The site on this multidrug resistance operon repressor from Clostridium posed a problem of mixed chemistry. Its helices presented leucine, isoleucine and valine side chains among charged and amide groups, so a binder had to cover nonpolar surface without burying polar atoms unpaired. Designs began from a 65-residue helical minibinder, and each was compared with its parent, the best design up to that point. All structures were predicted, and every verdict on binding was computed from them rather than measured.

Target sequence: MENSKASVLIKLTNSIYRCTQMYVDKKLKKFNLTTGTYPYILVLKRREGINQNELSRELNVDKSLCSRTIKRLIGLNYIRMEENKEDIRAHKLYITNKAEDVMPKIVKIIQEWIHILVQGTDEQEIAISIEFLERVLKNGTIYREKYCERMKKIE

Starting binder: SSSRSAEMFYYVMMALLHGGILSSDQSRRLLRLAARFAKSSDEEEKERAFEEARRIVEEAEREFQ

In silico complex, binder last:
Amino acid sequence: MENSKASVLIKLTNSIYRCTQMYVDKKLKKFNLTTGTYPYILVLKRREGINQNELSRELNVDKSLCSRTIKRLIGLNYIRMEENKEDIRAHKLYITNKAEDVMPKIVKIIQEWIHILVQGTDEQEIAISIEFLERVLKNGTIYREKYCERMKKIE
Amino acid sequence: SSSRSAEMFYYVMMALLHGGILSSDQSRRLLRLAARFAKSSDEEEKERAFEEARRIVEEAEREFQ
Repeated sequence: MENSKASVLIKLTNSIYRCTQMYVDKKLKKFNLTTGTYPYILVLKRREGINQNELSRELNVDKSLCSRTIKRLIGLNYIRMEENKEDIRAHKLYITNKAEDVMPKIVKIIQEWIHILVQGTDEQEIAISIEFLERVLKNGTIYREKYCERMKKIE
Repeated sequence: SSSRSAEMFYYVMMALLHGGILSSDQSRRLLRLAARFAKSSDEEEKERAFEEARRIVEEAEREFQ
């Protein structure tokens, strides 16, 4: 019984993420951006000059996917790389003027979607949901930190 | 009140969606504030938690103006 409730929770959160992808990808199509790619631009605006390993950690994506996504965004002229000839993984990453121009539009799209998601909820549902979601994220964060510590010791 | 709870839920949803608007640190702080807001029976503590959460989100959003 507890396992079936946990399965429903995971299924619902996955479904909410897929709805997010459908909304966001449609709205960002004209910019050649997606739910999976726009966050790179926003993170780099906050942390200009970081390398791809730092970006991968911030976005919580594996290094291989991060590298491919960075190459794609460079090709779209949203990201530029400052070369470090001694270590390509130490290359510094920056946003371009093209990225600067679209950022307010990206943020507006995300804000609009979140307002849609929270429509019609009552205050009691919201209070309970906040407590529950905080606990779920805390559990996941603790586990991820332990996993990262384990991987460092193995290497 | 009820509008503060709805606004806090909006902030929580921003923290949960991996969008890059909030840093990882901002997201963690915001979720701790939301937990404090939800658990407290002290209206002044709830108000302080809400105002701090609002400040975090507003500062993050200004970065992209």

## Design 1: G19V

G19V seemed to leave predicted affinity unchanged. The starting binder could not be placed reliably on the target. With valine in its loop, the model showed a backbone hydrogen bond to target Tyr38 and nonpolar contact with Ile110 and Ile114, but these brought no clear advantage, and the swap was not kept.

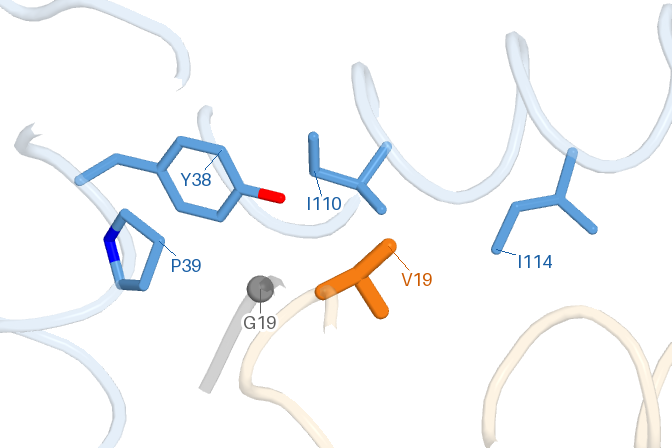
G19V is shown with target Tyr38, Pro39, Ile110 and Ile114, with the old side chain gray, the new one orange and target residues blue. Only one of the repeated predictions is pictured each time, with dashes for its possible hydrogen bonds; the discussion ignores those that don't recur across predictions.

## Design 2: A35L

Per the model, A35L strengthened binding. Where the parent had lacked a dependable pose, Leu35 in the binder's second helix lay against target Ala127, Ile130 and Glu131. The longer side chain probably reached nonpolar surface that alanine could not cover. This design became the parent.

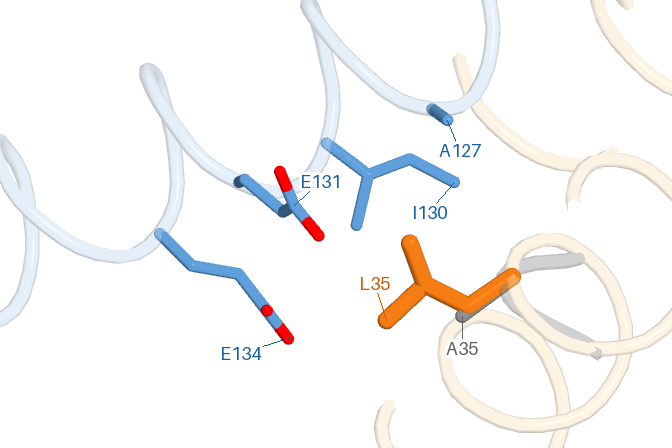
A35L is shown with target Ala127, Ile130, Glu131 and Glu134, with the old binder laid onto the new pose.

## Design 3: M14Q/H18G

M14Q/H18G was predicted to bind no differently from the parent. In the binder's first helix, Met14 had rested on target Ile114, whereas glutamine only grazed it and Gln111. In the loop, glycine gave up His18's contact with target Leu59 and its hydrogen bond to the Glu58 backbone. Binder Ile21 left Ile110, while Tyr10 gained a hydrogen bond to Gln111, perhaps offsetting the losses. The parent was retained.

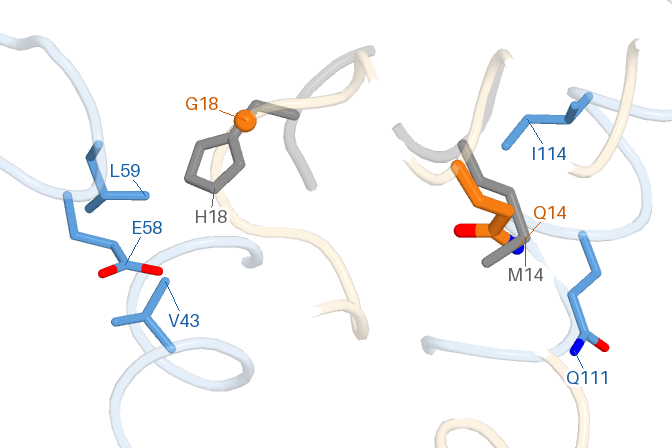
M14Q/H18G is shown with target Val43, Glu58, Leu59, Gln111 and Ile114.

## Design 4: F37L/F64R

F37L/F64R was probably far looser than the parent, as the model no longer settled on a pose. Phe37, in the binder's second helix, had touched target Glu123. Phe64, in the third, had lain among Leu42, Lys45, Arg46, Met103 and Val107. Arginine would plausibly suit that nonpolar, positively edged patch poorly, but the two swaps were not separated. Both were discarded.

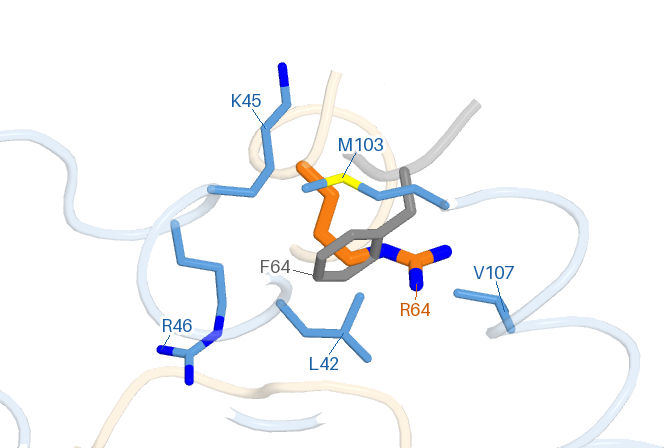
F64R is shown with target Leu42, Lys45, Arg46, Met103 and Val107, with the variant laid onto the parent's pose.

## Design 5: H18G/F64N

With H18G/F64N applied, predicted binding stayed flat. Asn64 reached only target Met103 and Val107, while Gly18 traded the histidine's contacts for a backbone hydrogen bond to Tyr38. The wider interface shifted too: binder Met14, Ser23 and Leu31 gained contacts, Met13 and Leu35 lost some, and the salt bridge from binder Lys46 to target Glu123 broke. The pair was not adopted.

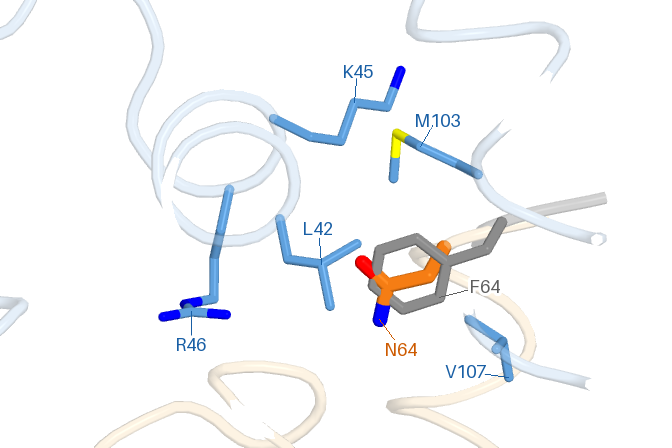
F64N is shown with target Leu42, Lys45, Arg46, Met103 and Val107.

## Design 6: F64N

F64N alone seemed to diminish predicted affinity sharply, and was rejected. No reliable pose remained, suggesting that a small polar amide could not replace the ring spanning target Leu42, Met103 and Val107. Design 5 had tolerated the same swap, so H18G evidently compensated there, possibly by letting the loop and the binder settle differently.

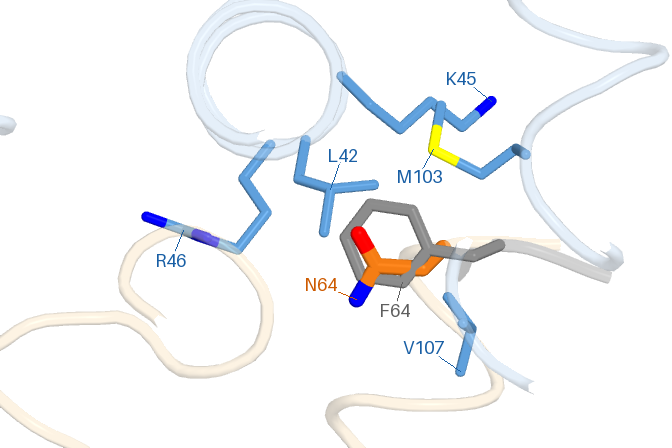
F64N is shown with target Leu42, Lys45, Arg46, Met103 and Val107.

## Design 7: G20L/A38R

Per the model, binding fell steeply after G20L/A38R, and the pose became uncertain. Loop residue Gly20 had formed a backbone hydrogen bond to target Arg46, and Ala38 in the second helix had sat against Ile126 and Ala127. Both swaps added bulk where the chains ran close, so either could have caused crowding. Neither was kept.

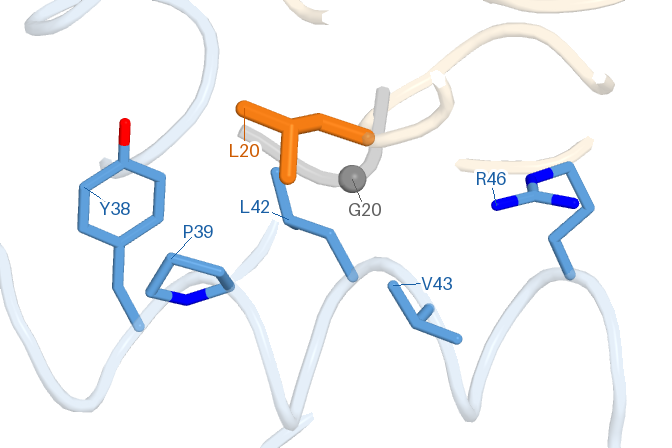
G20L is shown with target Tyr38, Pro39, Leu42, Val43 and Arg46.

## Design 8: F9A/G19V

F9A/G19V was predicted to make the binder hold the target better. In the first helix, Phe9 had met target Val118, Thr121, Ile126 and Ser129, and alanine preserved the Val118 and Ile126 contacts. Val19 engaged Tyr38 and Ile110 where glycine had only skimmed the surface, although binder Ile21 left Ile110. Removing the ring may have let the helix seat more comfortably. G19V had been neutral earlier, but in a different parent, so the credit could not be divided. Both swaps were carried forward.

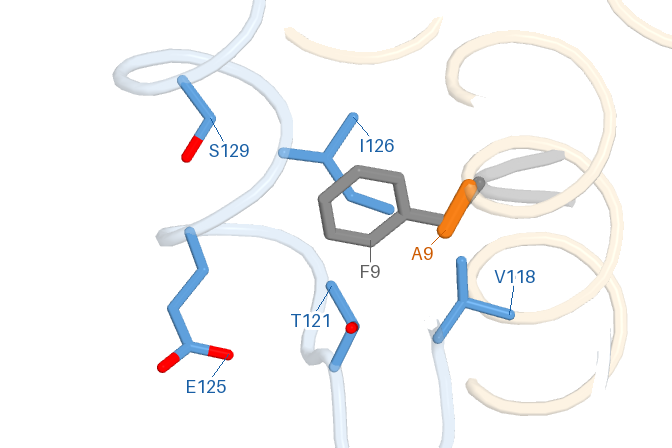
F9A is shown with target Val118, Thr121, Glu125, Ile126 and Ser129.

## Design 9: R32G/E61S

R32G/E61S was probably looser than the parent in the prediction, and was dropped. Position 32 had no persistent target contact with either residue, and Ser61 in the third helix kept Glu61's hydrogen bond to target Gln111. Elsewhere, binder Met13 left Ile114 and Glu63 left Lys45, while Val19 reached Ile114. The edited positions' contacts did not explain the decline, though glycine may have weakened the second helix.

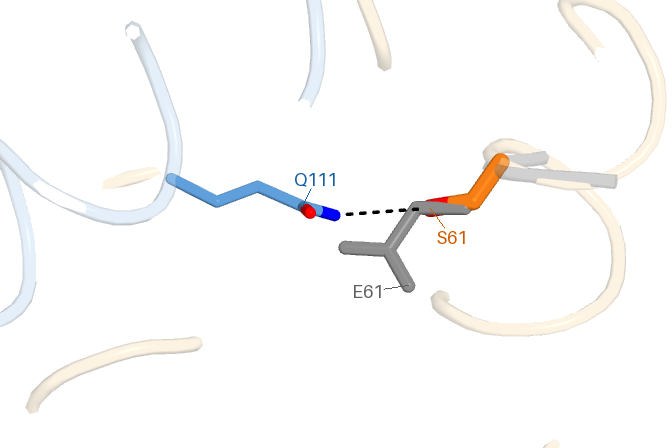
E61S is shown with target Gln111.

## Design 10: H18G/E63L

With H18G/E63L applied, predicted binding went up. Glu63 in the third helix had touched target Lys45, whereas leucine lay along both Lys45 and Arg46, probably using their hydrocarbon stems. His18 had by now only brushed Glu58, so glycine sacrificed little. Binder Val19 moved from Ile110 to Pro39, Ile21 regained Ile110, Met14 reached Gln111, and Phe64 left Arg46. The gain belonged to the pair, which entered the parent.

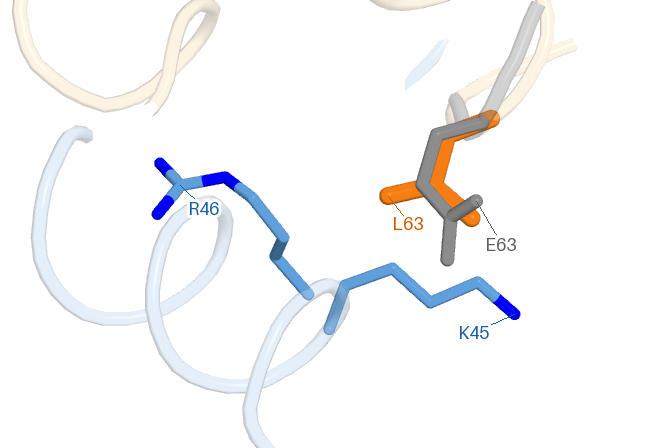
E63L is shown with target Lys45 and Arg46.

## Design 11: M13G

M13G seemed to enhance predicted affinity. Met13 in the first helix had leaned on target Val118, while glycine scarcely reached Val118 or Ile114. Nearby, however, binder Met8 gained Ile126, Ala9 gained Thr121, and Tyr10 formed a hydrogen bond to Gln111 as Met14 lost contact with it. Removing the side chain probably let the helix settle against the target, outweighing glycine's usual cost to helix stability. This design became the parent.

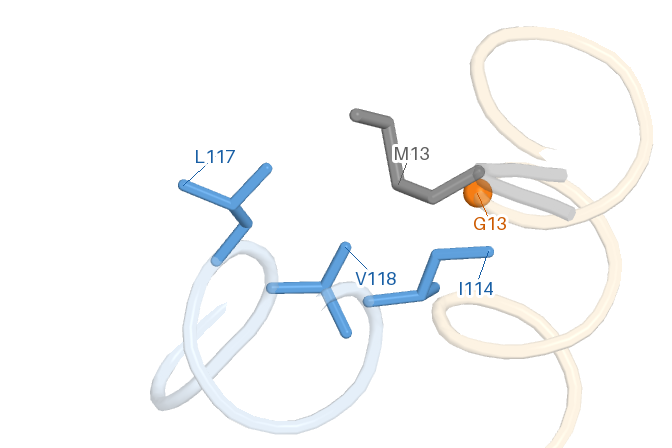
M13G is shown with target Ile114, Leu117 and Val118.

## Design 12: M14F

Per the model, M14F weakened binding. Phenylalanine kept methionine's contact with target Ile114 and added Gln111, while binder Leu17 and Ile21 picked up Leu117 and Leu42. However, Met8, Ala9 and Lys39 lost Ile126, Thr121 and Ala127, respectively. The rigid ring may have levered the binder away from that end of the site. Met14 was retained.

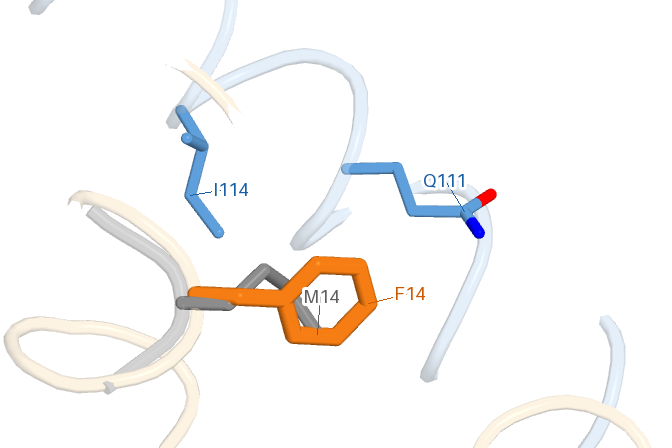
M14F is shown with target Gln111 and Ile114.

## Design 13: V19G/G20S

V19G/G20S was predicted to bind about as well as the parent. Reverting position 19 to glycine loosened its contact with target Pro39, but Ser20 touched that proline and preserved the backbone hydrogen bond to Arg46. One loop residue appeared to stand in for its neighbor, and the parent was unchanged.

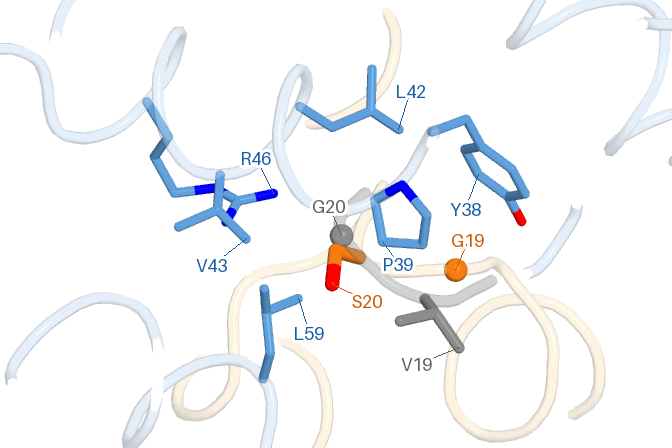
V19G/G20S is shown with target Tyr38, Pro39, Leu42, Val43, Arg46 and Leu59.

## Design 14: L35I

L35I was probably indistinguishable from the parent in modelled binding. Isoleucine kept target Ile130 but no longer reached Ala127 or Glu131, and binder Ala9 lost Ile126. Since both isomers served, covering Ile130 was likely the main job of this position. Leu35 stayed.

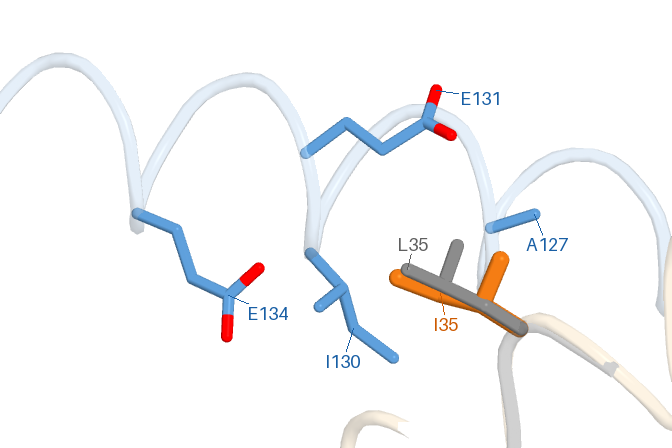
L35I is shown with target Ala127, Ile130, Glu131 and Glu134.

## Design 15: Y10L/G18L

With Y10L/G18L applied, predicted binding dropped markedly. Leu10 in the first helix still touched target Ile114 and His115, but lost tyrosine's contact and hydrogen bond with Gln111. Leu18 pressed against Ile110 and Ile114, which glycine had only grazed. The missing polar partner, a crowded loop, or both could have been responsible. The pair was rejected.

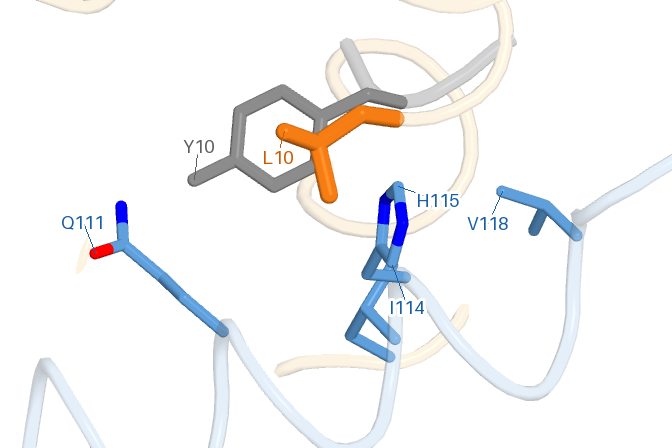
Y10L is shown with target Gln111, Ile114, His115 and Val118.

## Design 16: S24P

S24P seemed to leave predicted affinity intact. Proline turned serine's glancing approach to target Glu58 into a steady contact. At the start of the binder's second helix, it occupied a place where proline is generally tolerated, but the contact apparently added little, and the swap was not kept.

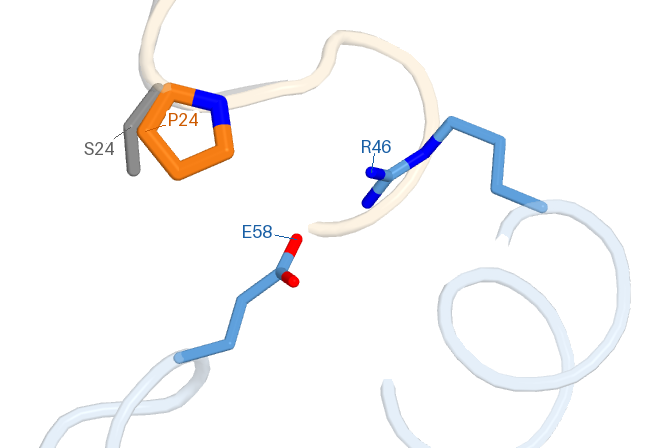
S24P is shown with target Arg46 and Glu58.

## What the predictions favored

Design 11 was the best overall. It carried F9A/M13G/H18G/G19V/A35L/E63L, had a confidently modelled interface, and was predicted to bind far better than the starting design.

Final binder: SSSRSAEMAYYVGMALLGVGILSSDQSRRLLRLALRFAKSSDEEEKERAFEEARRIVEEAERLFQ

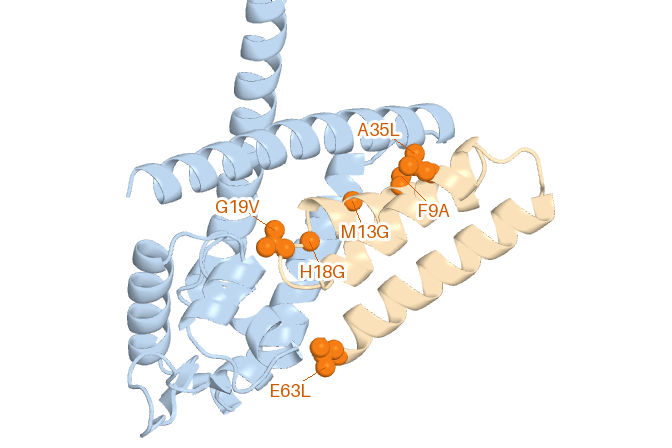
The final complex is shown with the target pale blue, the binder pale orange and the side chains that differ from the start as orange spheres.

The predictions favored nonpolar anchors at two separate parts of the site. Binder position 35 wanted leucine or isoleucine against target Ile130. Position 64 was best left as phenylalanine over Leu42, Met103 and Val107, with neighboring Leu63, introduced as part of a pair, lying along Lys45 and Arg46.

Along the first helix, less bulk was often preferred. Glycine at binder position 13 helped on its own, and Ala9 accompanied a gain, both facing target Val118. Flexible Met14 suited Ile114 better than an aromatic ring did. In the loop, the favored design had glycine at position 18, while positions 19 and 20 accepted either Val–Gly or Gly–Ser beside Pro39.

Polar contacts completed the modelled interface. Binder Tyr10 and Glu61 hydrogen-bonded to target Gln111, the Gly20 backbone to Arg46, and Ser5 to Glu123, while binder Lys39 and Lys46 formed salt bridges with Glu131 and Glu123. Their individual worth was not isolated.

The predictions argued against phenylalanine at binder position 14 and against a polar residue at 64, which was tolerated only alongside H18G. On evidence from paired swaps alone, they also discouraged enlarging positions 20 and 38, placing leucine at 10 and 18, and combining Gly32 with Ser61. Overall, they favored a few well-placed hydrophobic side chains with small residues where the binder ran closest to the target.